# Mutations in a minibinder against a DUF2913 family protein

The target was a DUF2913 family protein from Gammaproteobacteria, possibly a single domain of it.

Target sequence: MEVFSSLATIIGLIYNFKSDRKSASDDEYQEFVNWLSDKRHKSVIEELHTNQLLGLSIKGLLQQNHDLVLSKLNHLDESLLQLASGIEGFHEIASAINPNAEISDQAMTILRNLVESQGSFILESKTLSGTDYRVYDGDRRSLGITEYRFVDDDFNLLCSLGLLMPDFNSSGSRMFRVTRSAVKYIAQVDGRL

Starting binder sequence: QSFFAQLNLEEFLKLLYYFYVILEKRLKENKDLSEEEKEKKRKKFKKAMDKAYKEFMEFKASQ

The two are predicted to dock like this:
């Protein structure tokens, strides 16, 4: 009876292997297998040999130079977690790293209404009776704002994620422009429903 | 349509690896959690990875 390791175990072992190494080699996969043998992870070696697709995929992962990607991730990890929290299959992963990594329901509603309207931007208009937010260049619909005390946080988050682009009109009023990323993101989030 | 449709297994594993690197960096930088609490977070994350892998493989088998 064979005992197969979980994928999470294999990913953790790859991390430890990479942390133990000073430099890459021409055959990172063979070095990983040798390292597994030295660490007495026979069941992991057997799984990699038995599951050919998994073994080939890990070989591909190990042959890539990840240094530049990892450097960029140090600057973007909070944004990545927040975006991932809305994507099918990754929400629990993001939550396990940061339970507060989520986009608020209001921020999602704002973004969805803008995207579905086919509008170009939201204009913030300050009046004597309060602050108004309107979609322009598309269907004129409510953005669904009910928690005005948090709306600045919601817009700030959407801008920080690259889903909205902040701007000003000629009168100095704030604008929030739709991005191609917002259209793609809403399509991904809603497609899982 | 599933985000999984856009990924092959190698790309999916790269994302999981990068998320794991993010977790380890945040745990290393966290001075408030005990090593026991950090290990609980690792276990929770590892369960989420295994669930995501199962879902991915089931999706790909259904294509």
């Amino acid at each position: 009876m064979e005992v197969f390791s979980s994928l999470a175990t294999i990913i953790g072992l790859i991390y430890n292997f990479k942390s133990d190494r000073k430099s890459a080699s021409d055959d990172e996969y063979q070095e990983f297998v040798n390292w597994l043998s030295d660490k007495r992870h026979k069941s992991v070696i057997e799984e990699l040999h038995t599951n050919q697709l998994l073994g080939l995929s890990i070989k591909g992962l190990l042959q890539q130079n990840h240094d530049l990607v990892l450097s960029k991730l140090n600057h973007l990890d909070e944004s990545l977690l927040q975006l991932a929290s809305g994507i099918e299959g990754f929400h629990e992963i993001a939550s396990a790293i940061n339970p507060n990594a989520e986009i608020s329901d209001q921020a999602m509603t704002i973004l969805r209404n803008l995207v579905e309207s086919q509008g170009s931007f939201i204009l913030e208009s300050k009046t004597l009776s309060g602050t108004d937010y309107r979609v322009y260049d598309g269907d004129r619909r409510s953005l669904g704002i009910t928690e005005y005390r948090f709306v600045d946080d919601d817009f700030n988050l959407l801008c920080s994620l690259g889903l909205l682009m902040p701007d000003f009109n000629s009168s100095g009023s704030r604008m929030f422009r739709v991005t191609r990323s917002a259209v793609k993101y809403i399509a991904q989030v809603d497609g899982r429903l | 349509q599933s985000f999984f449709a856009q990924l092959n297994l190698e790309e999916f594993l790269k994302l999981l690896y990068y998320f794991y690197v993010i977790l380890e960096k945040r745990l290393k930088e966290n001075k408030d959690l005990s090593e026991e609490e950090k290990e609980k977070k690792r276990k929770k994350f590892k369960k989420a990875m295994d669930k995501a892998y199962k879902e991915f493989m089931e999706f790909k088998a259904s294509q």

All structures, and each mutation's effect on binding, were computed rather than measured.

## Step 1: Y18F and L23E

The Y18F/L23E mutant looked like a large step backward in predicted binding. In the binder's first helix, Tyr18 had hydrogen-bonded to target His66 and packed against Val69, Leu70 and Leu73. Phenylalanine, lacking the hydroxyl, kept only Leu73. Binder Leu23 had rested on target Ile97, whereas the charged glutamate only grazed Ala96. The binder also shifted, and either mutation could have been responsible.

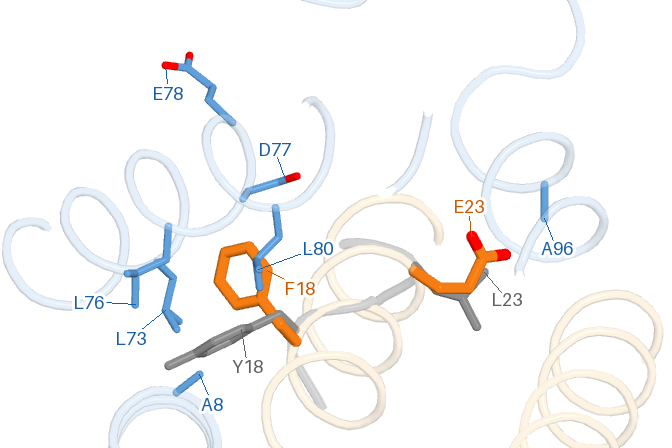
Y18F and L23E near target Leu73 and Ala96, with the old binder laid onto the new pose (old side chains gray, new ones orange, target residues blue). These views use one predicted model apiece and draw its polar contacts as dashes; the text follows the consensus of the predictions, so the two can differ.

## Step 2: Q6F, E11Q and L15Y

Introduced together, Q6F, E11Q and L15Y were a predicted improvement for binding. Their own contacts hardly changed and did not explain it: binder loop position 6 still brushed target Gln188, position 11 had no persistent partner, and Tyr15 lay against target Phe90 as leucine had. Elsewhere, binder Phe3, Ile22 and Ala52 gained packing on target Gln188, Leu81 and Ile93, respectively. This mutant became the working design.

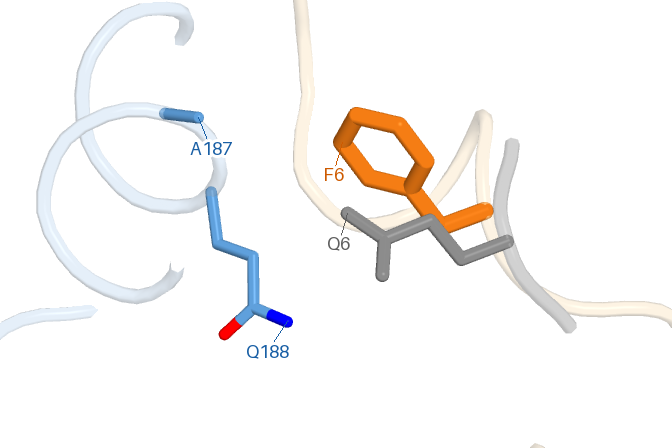
Q6F beside target Ala187 and Gln188.

## Step 3: F19Y, R26L and D50S

F19Y, R26L and D50S were evaluated together, and the prediction was strongly unfavorable. Binder Phe19 had occupied a hydrophobic pocket of target Leu80, Leu81, Ala84, Phe90, Ile93 and Ile97. Tyrosine retained only Phe90 and Ile93, perhaps because its hydroxyl suited the pocket poorly. Leucine at 26 forfeited the salt bridges to target Asp77 and Glu78. In the second helix, Ser50 bonded to the target's Phe4 backbone, replacing aspartate's hydrogen bonds to Ser6 and the Leu7 and Ala8 backbone.

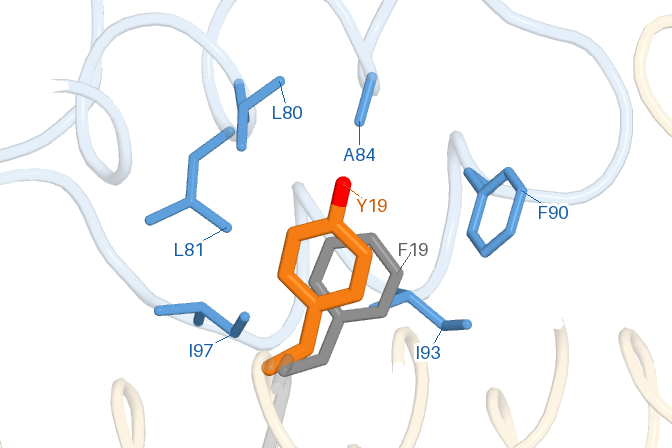
F19Y among target Leu80, Leu81, Ala84, Phe90, Ile93 and Ile97.

## Step 4: L13A and Y53M

With L13A and Y53M in place, the binder was predicted to underperform the working design. Binder Leu13 had packed on target Leu7 and Ser57, but the short alanine only skimmed Ile11 and Leu61. Met53 kept tyrosine's contact with target Leu7 and added Phe4 and Ser5, while binder Asp50 lost its hydrogen bonds to the target backbone. The lost packing and bonds plausibly outweighed the additions.

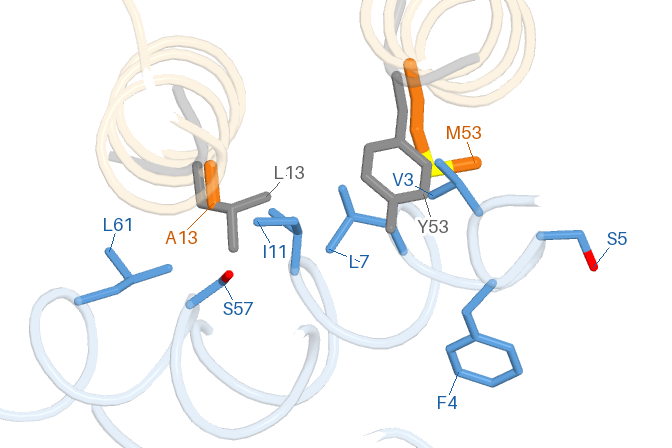
L13A and Y53M near target Phe4, Leu7, Ser57 and Leu61.

## Step 5: Y17A, K41L and Y53K

On this prediction, Y17A, K41L and Y53K would make binding much weaker. The mutant could not be placed reliably, so its contacts were unknown. Binder Tyr17 had packed against target Ile14, Tyr15, Leu61 and His66, and hydrogen-bonded to His66. Binder Lys41 had been peripheral, and Tyr53 had lain on target Leu7. Removing the well-connected ring at 17 was a plausible cause, though it was not isolated.

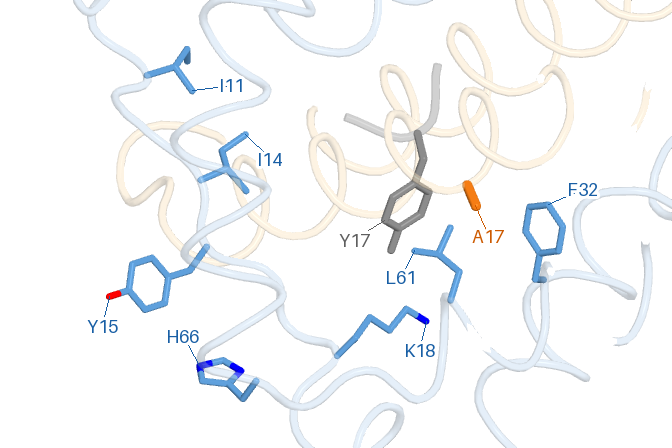
Y17A near target Ile14, Tyr15, Leu61 and His66.

## Step 6: R26K and Y53A

The R26K/Y53A mutant looked essentially unchanged in predicted binding and was not carried forward. Binder Lys26 preserved the salt bridges to target Asp77 and Glu78 and added packing on Ile97, suggesting that either positive side chain could serve this acidic patch. Binder Ala53 still reached target Leu7, so the ring appeared dispensable in this combination.

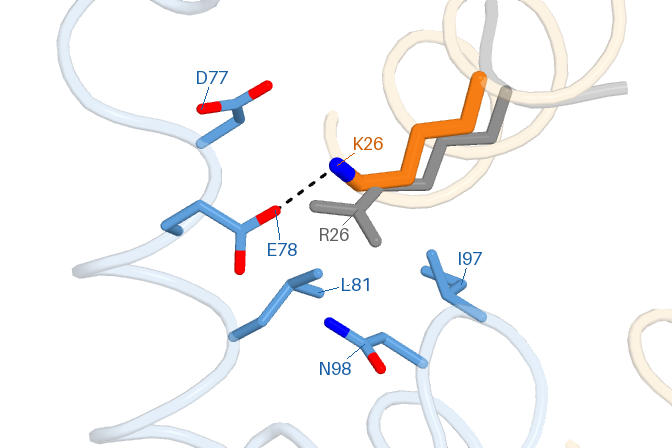
R26K near target Asp77, Glu78 and Ile97.

## Step 7: K14G and Y15I

Introduced into this binder, K14G and Y15I were a predicted setback. Binder Lys14 had packed on target Leu61 and Gln64, while glycine made only slight contact with Leu61. Binder Ile15 retained target Phe90. Nearby, binder Tyr17 and Tyr18 lost hydrogen bonds to target His66 and Gln64, respectively. Glycine lacks a side chain and tends to destabilize helices, which may have loosened this region.

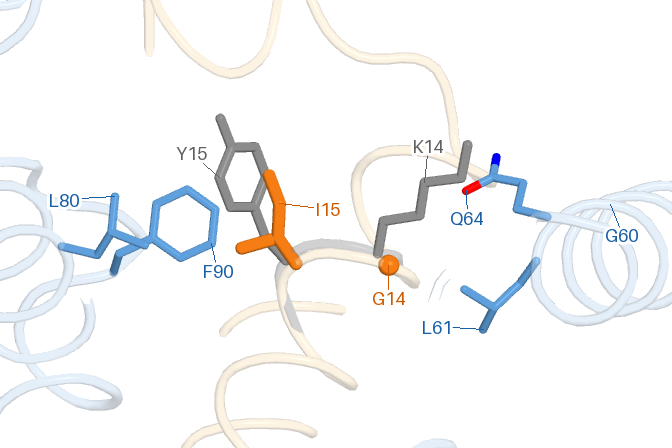
K14G and Y15I near target Leu61, Gln64 and Phe90.

## Step 8: F4Q, L23E and Y53H

F4Q, L23E and Y53H were assessed together, and the computed verdict was strongly unfavorable. No dependable bound arrangement emerged. Binder Phe4, Leu23 and Tyr53 had packed on target Gly89, Ile97 and Leu7, respectively, and all became more polar. L23E had also featured in the large decline of step 1, hinting that a charge beside target Ile97 was poorly tolerated.

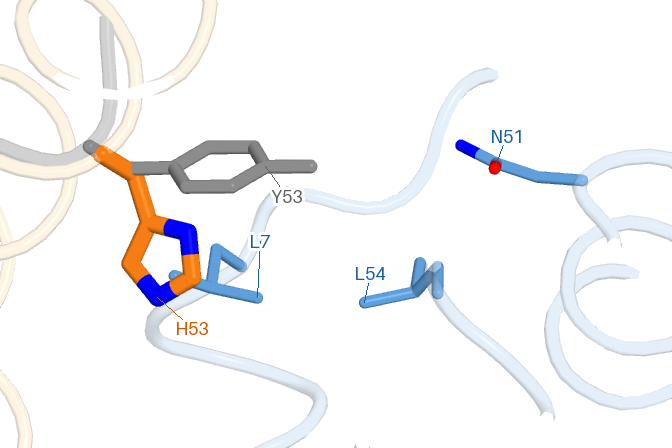
Y53H near target Leu7, Asn51 and Leu54, with the variant laid onto the earlier design's pose.

## Step 9: K25R and F45L

With K25R and F45L in place, the binder was predicted to outperform the working design, and replaced it. Binder Lys25 had packed on target Asn74 and formed a salt bridge with Asp77. The longer arginine instead lay against Leu70 and hydrogen-bonded to its backbone. In the second helix, Leu45 kept phenylalanine's contacts with target Ile93, Ala96 and Ile97, while binder Lys44 and Met49 gained target Ala96 and Ile93, respectively. The new bond or a better helix fit could have explained the gain.

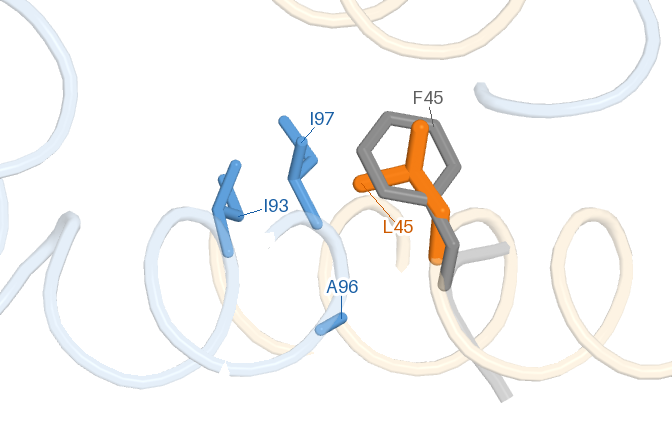
F45L against target Ile93, Ala96 and Ile97.

## Step 10: K14G and Y20E

By this prediction, K14G and Y20E would weaken binding greatly. Binder Lys14 had packed on target Leu61 and His66 and hydrogen-bonded to Gln64, and binder Tyr20 had covered target Ile11, Gly12 and Tyr15. Neither replacement held a lasting contact, and the binder moved. Glutamate was probably a poor match for the largely nonpolar surface that the ring had covered.

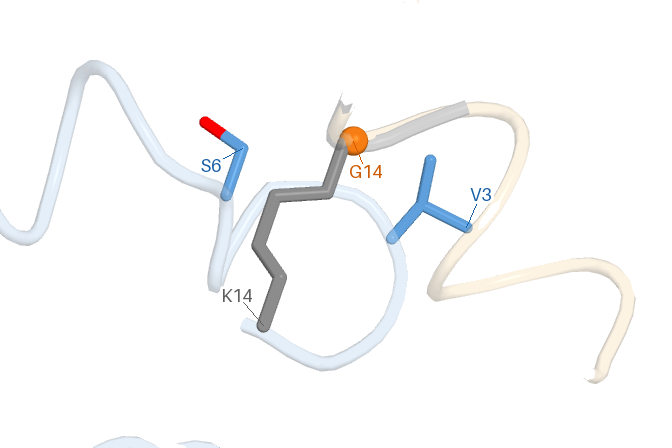
K14G near target Val3 and Ser6, with the old binder laid onto the new pose.

## Step 11: F19L, I22L and R26V

The F19L/I22L/R26V mutant looked far poorer in predicted binding. Binder Leu19 kept target Leu80, Ile93 and Ile97 but lost Leu81, Ala84 and Phe90, suggesting an underfilled pocket. Binder Leu22 retained target Leu73 and exchanged Asp77 for Ile97, and Val26 could not form the salt bridges to target Asp77 and Glu78. As in step 3, pocket packing and charge pairing were lost together.

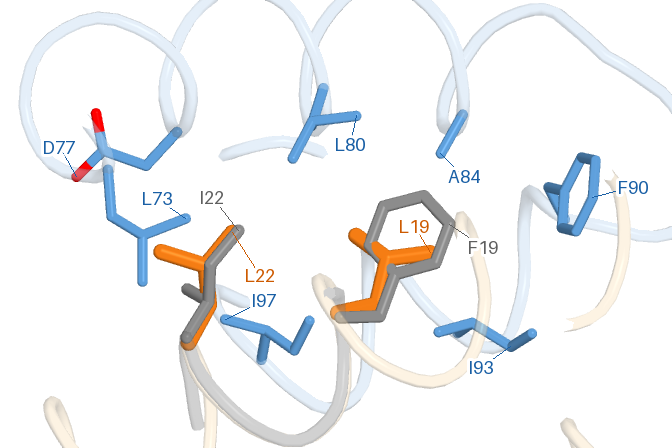
F19L and I22L near target Leu73, Asp77, Leu80, Phe90 and Ile97.

## Step 12: F12M, L13V and L45M

Introduced together, F12M, L13V and L45M were a major predicted setback. Binder Met12 stayed on target Phe90, and Met45 kept target Ile93 and Ile97 but lost Ala96. Binder Val13 gave up target Leu7 and Ser57 for glancing contacts with Phe32, Val44 and Ile58 as the binder shifted. Together with step 4, this suggested that position 13 needed leucine's reach.

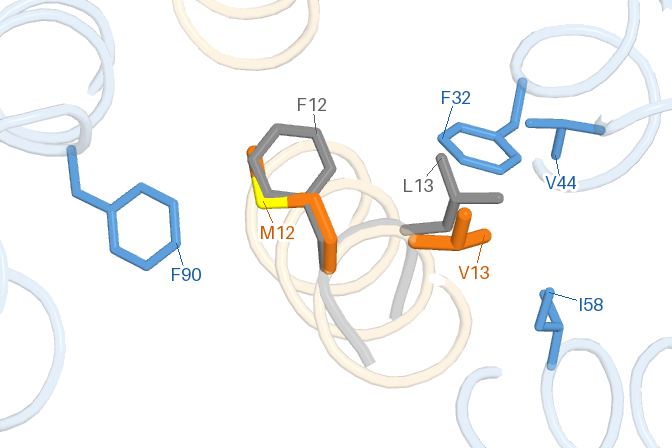
L13V and F12M near target Phe32, Val44, Ile58 and Phe90, with the old binder laid onto the new pose.

## Step 13: K14G and E29Y

K14G and E29Y were evaluated together, and the prediction was unfavorable. Binder Gly14 again lacked lysine's hydrogen bond to target Gln64 and its packing on His66, and merely brushed Leu61. Binder position 29 had no consistent target partner before or after, making K14G the likelier cause.

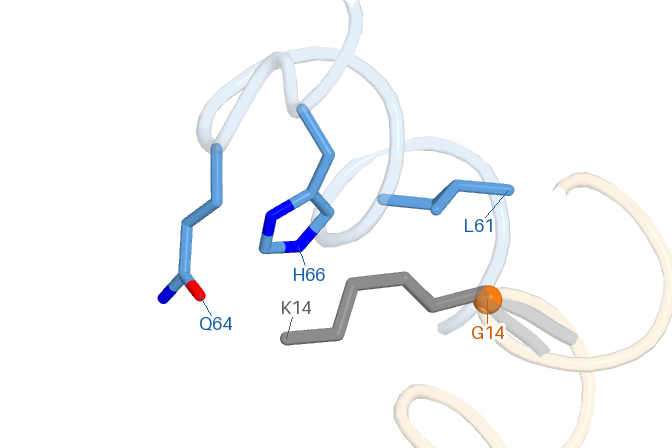
K14G near target Leu61, Gln64 and His66.

## Step 14: F19N and M57L

With F19N and M57L in place, the binder was predicted to fall far below the working design. Of the target's pocket residues, the small, polar Asn19 retained only Ile93 and Ile97, and the binder was displaced. Binder Met57 had only grazed target Leu53, so losing that contact probably mattered less than vacating the pocket.

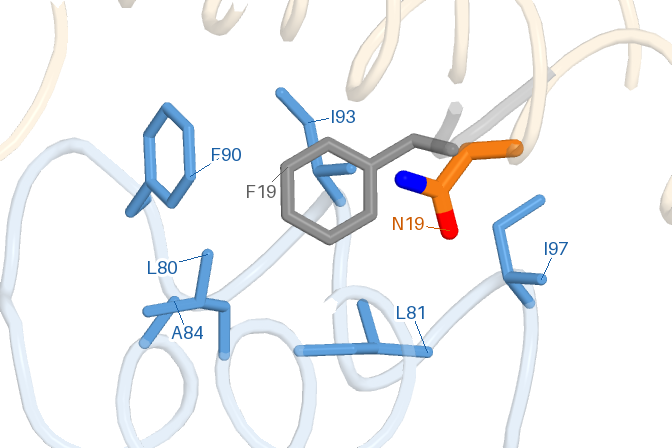
F19N among target Leu80, Leu81, Ala84, Phe90, Ile93 and Ile97.

## Step 15: F19V and K46L

According to the prediction, F19V and K46L would make binding much weaker. Binder Leu46 packed on target Ala8 as lysine had, but Val19 reached only target Ile93 and Ile97. Binder Arg25 also lost its bond to the target backbone. Hydrophobicity alone appeared insufficient at position 19, where phenylalanine's size and shape seemed to matter.

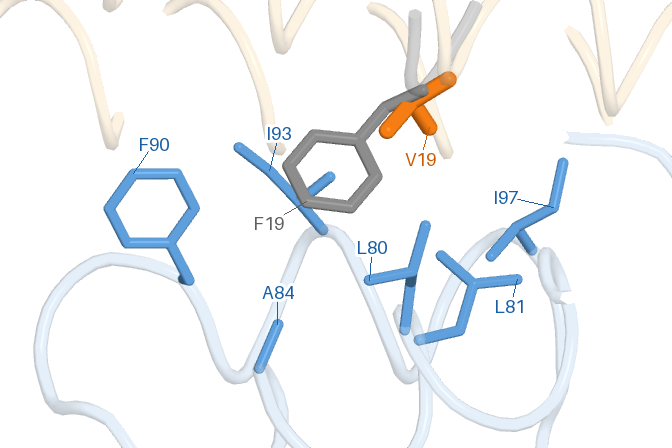
F19V among target Leu80, Leu81, Ala84, Phe90, Ile93 and Ile97.

## Step 16: F4V and A48N

The F4V/A48N mutant looked like a step backward in predicted binding. In the binder's opening loop, Val4 packed on target Ile87 and Phe90 instead of Gly89. Binder Asn48 kept alanine's contacts with target Glu92 and Ile93 and added a hydrogen bond to the Glu92 backbone, while binder Lys44 lost target Ala96. These contacts did not clearly explain the decline.

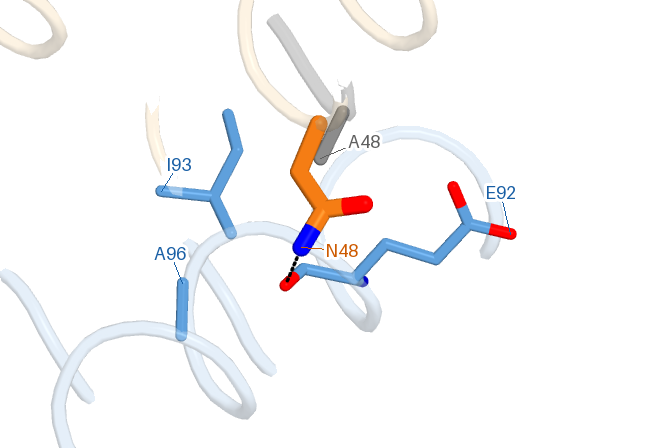
A48N near target Glu92, Ile93 and Ala96.

## Final design and target preferences

The best design came from step 9 and carried Q6F, E11Q, L15Y, K25R and F45L. It was predicted to bind better than the starting binder, with a confidently modelled interface.

Final binder sequence: QSFFAFLNLEQFLKYLYYFYVILERRLKENKDLSEEEKEKKRKKLKKAMDKAYKEFMEFKASQ

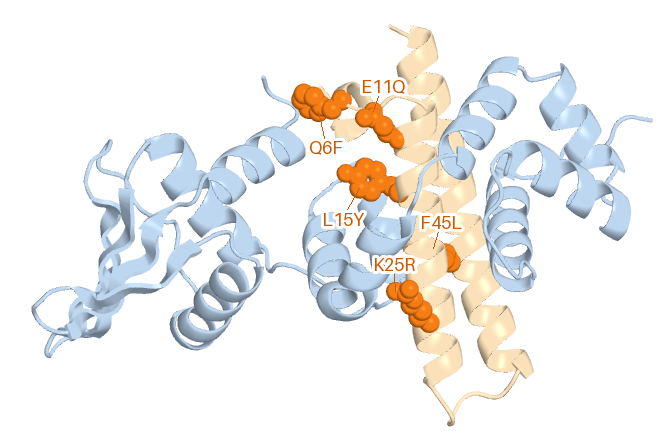
The final complex, with the target pale blue, the binder pale orange and side chains differing from the start as orange spheres.

Because mutations were made in groups, preferences at single positions were inferred. The predictions favored a hydrophobic face on the binder's first helix, anchored by Phe19 in the target pocket running from Leu80 to Ile97. Every mutant with a smaller or more polar residue there fared far worse. They also favored binder Leu13 against target Leu7 and Ser57, Leu23 against target Ile97, and tyrosines at binder 17, 18 and 20 along the target surfaces around Tyr15 and His66.

Around this core, the predictions favored binder Lys14 beside target Gln64, Arg25 at the target's Leu70 backbone, and a positive residue at binder 26 facing target Asp77 and Glu78. On the second helix, they favored Leu45 against target Ile93, Ala96 and Ile97, and Asp50 bonded to target Ser6 and the adjoining backbone, while position 53 tolerated alanine. They argued against glycine at binder 14, shorter side chains at 13 or 17, glutamate at 20 or 23, and nonpolar residues at 26.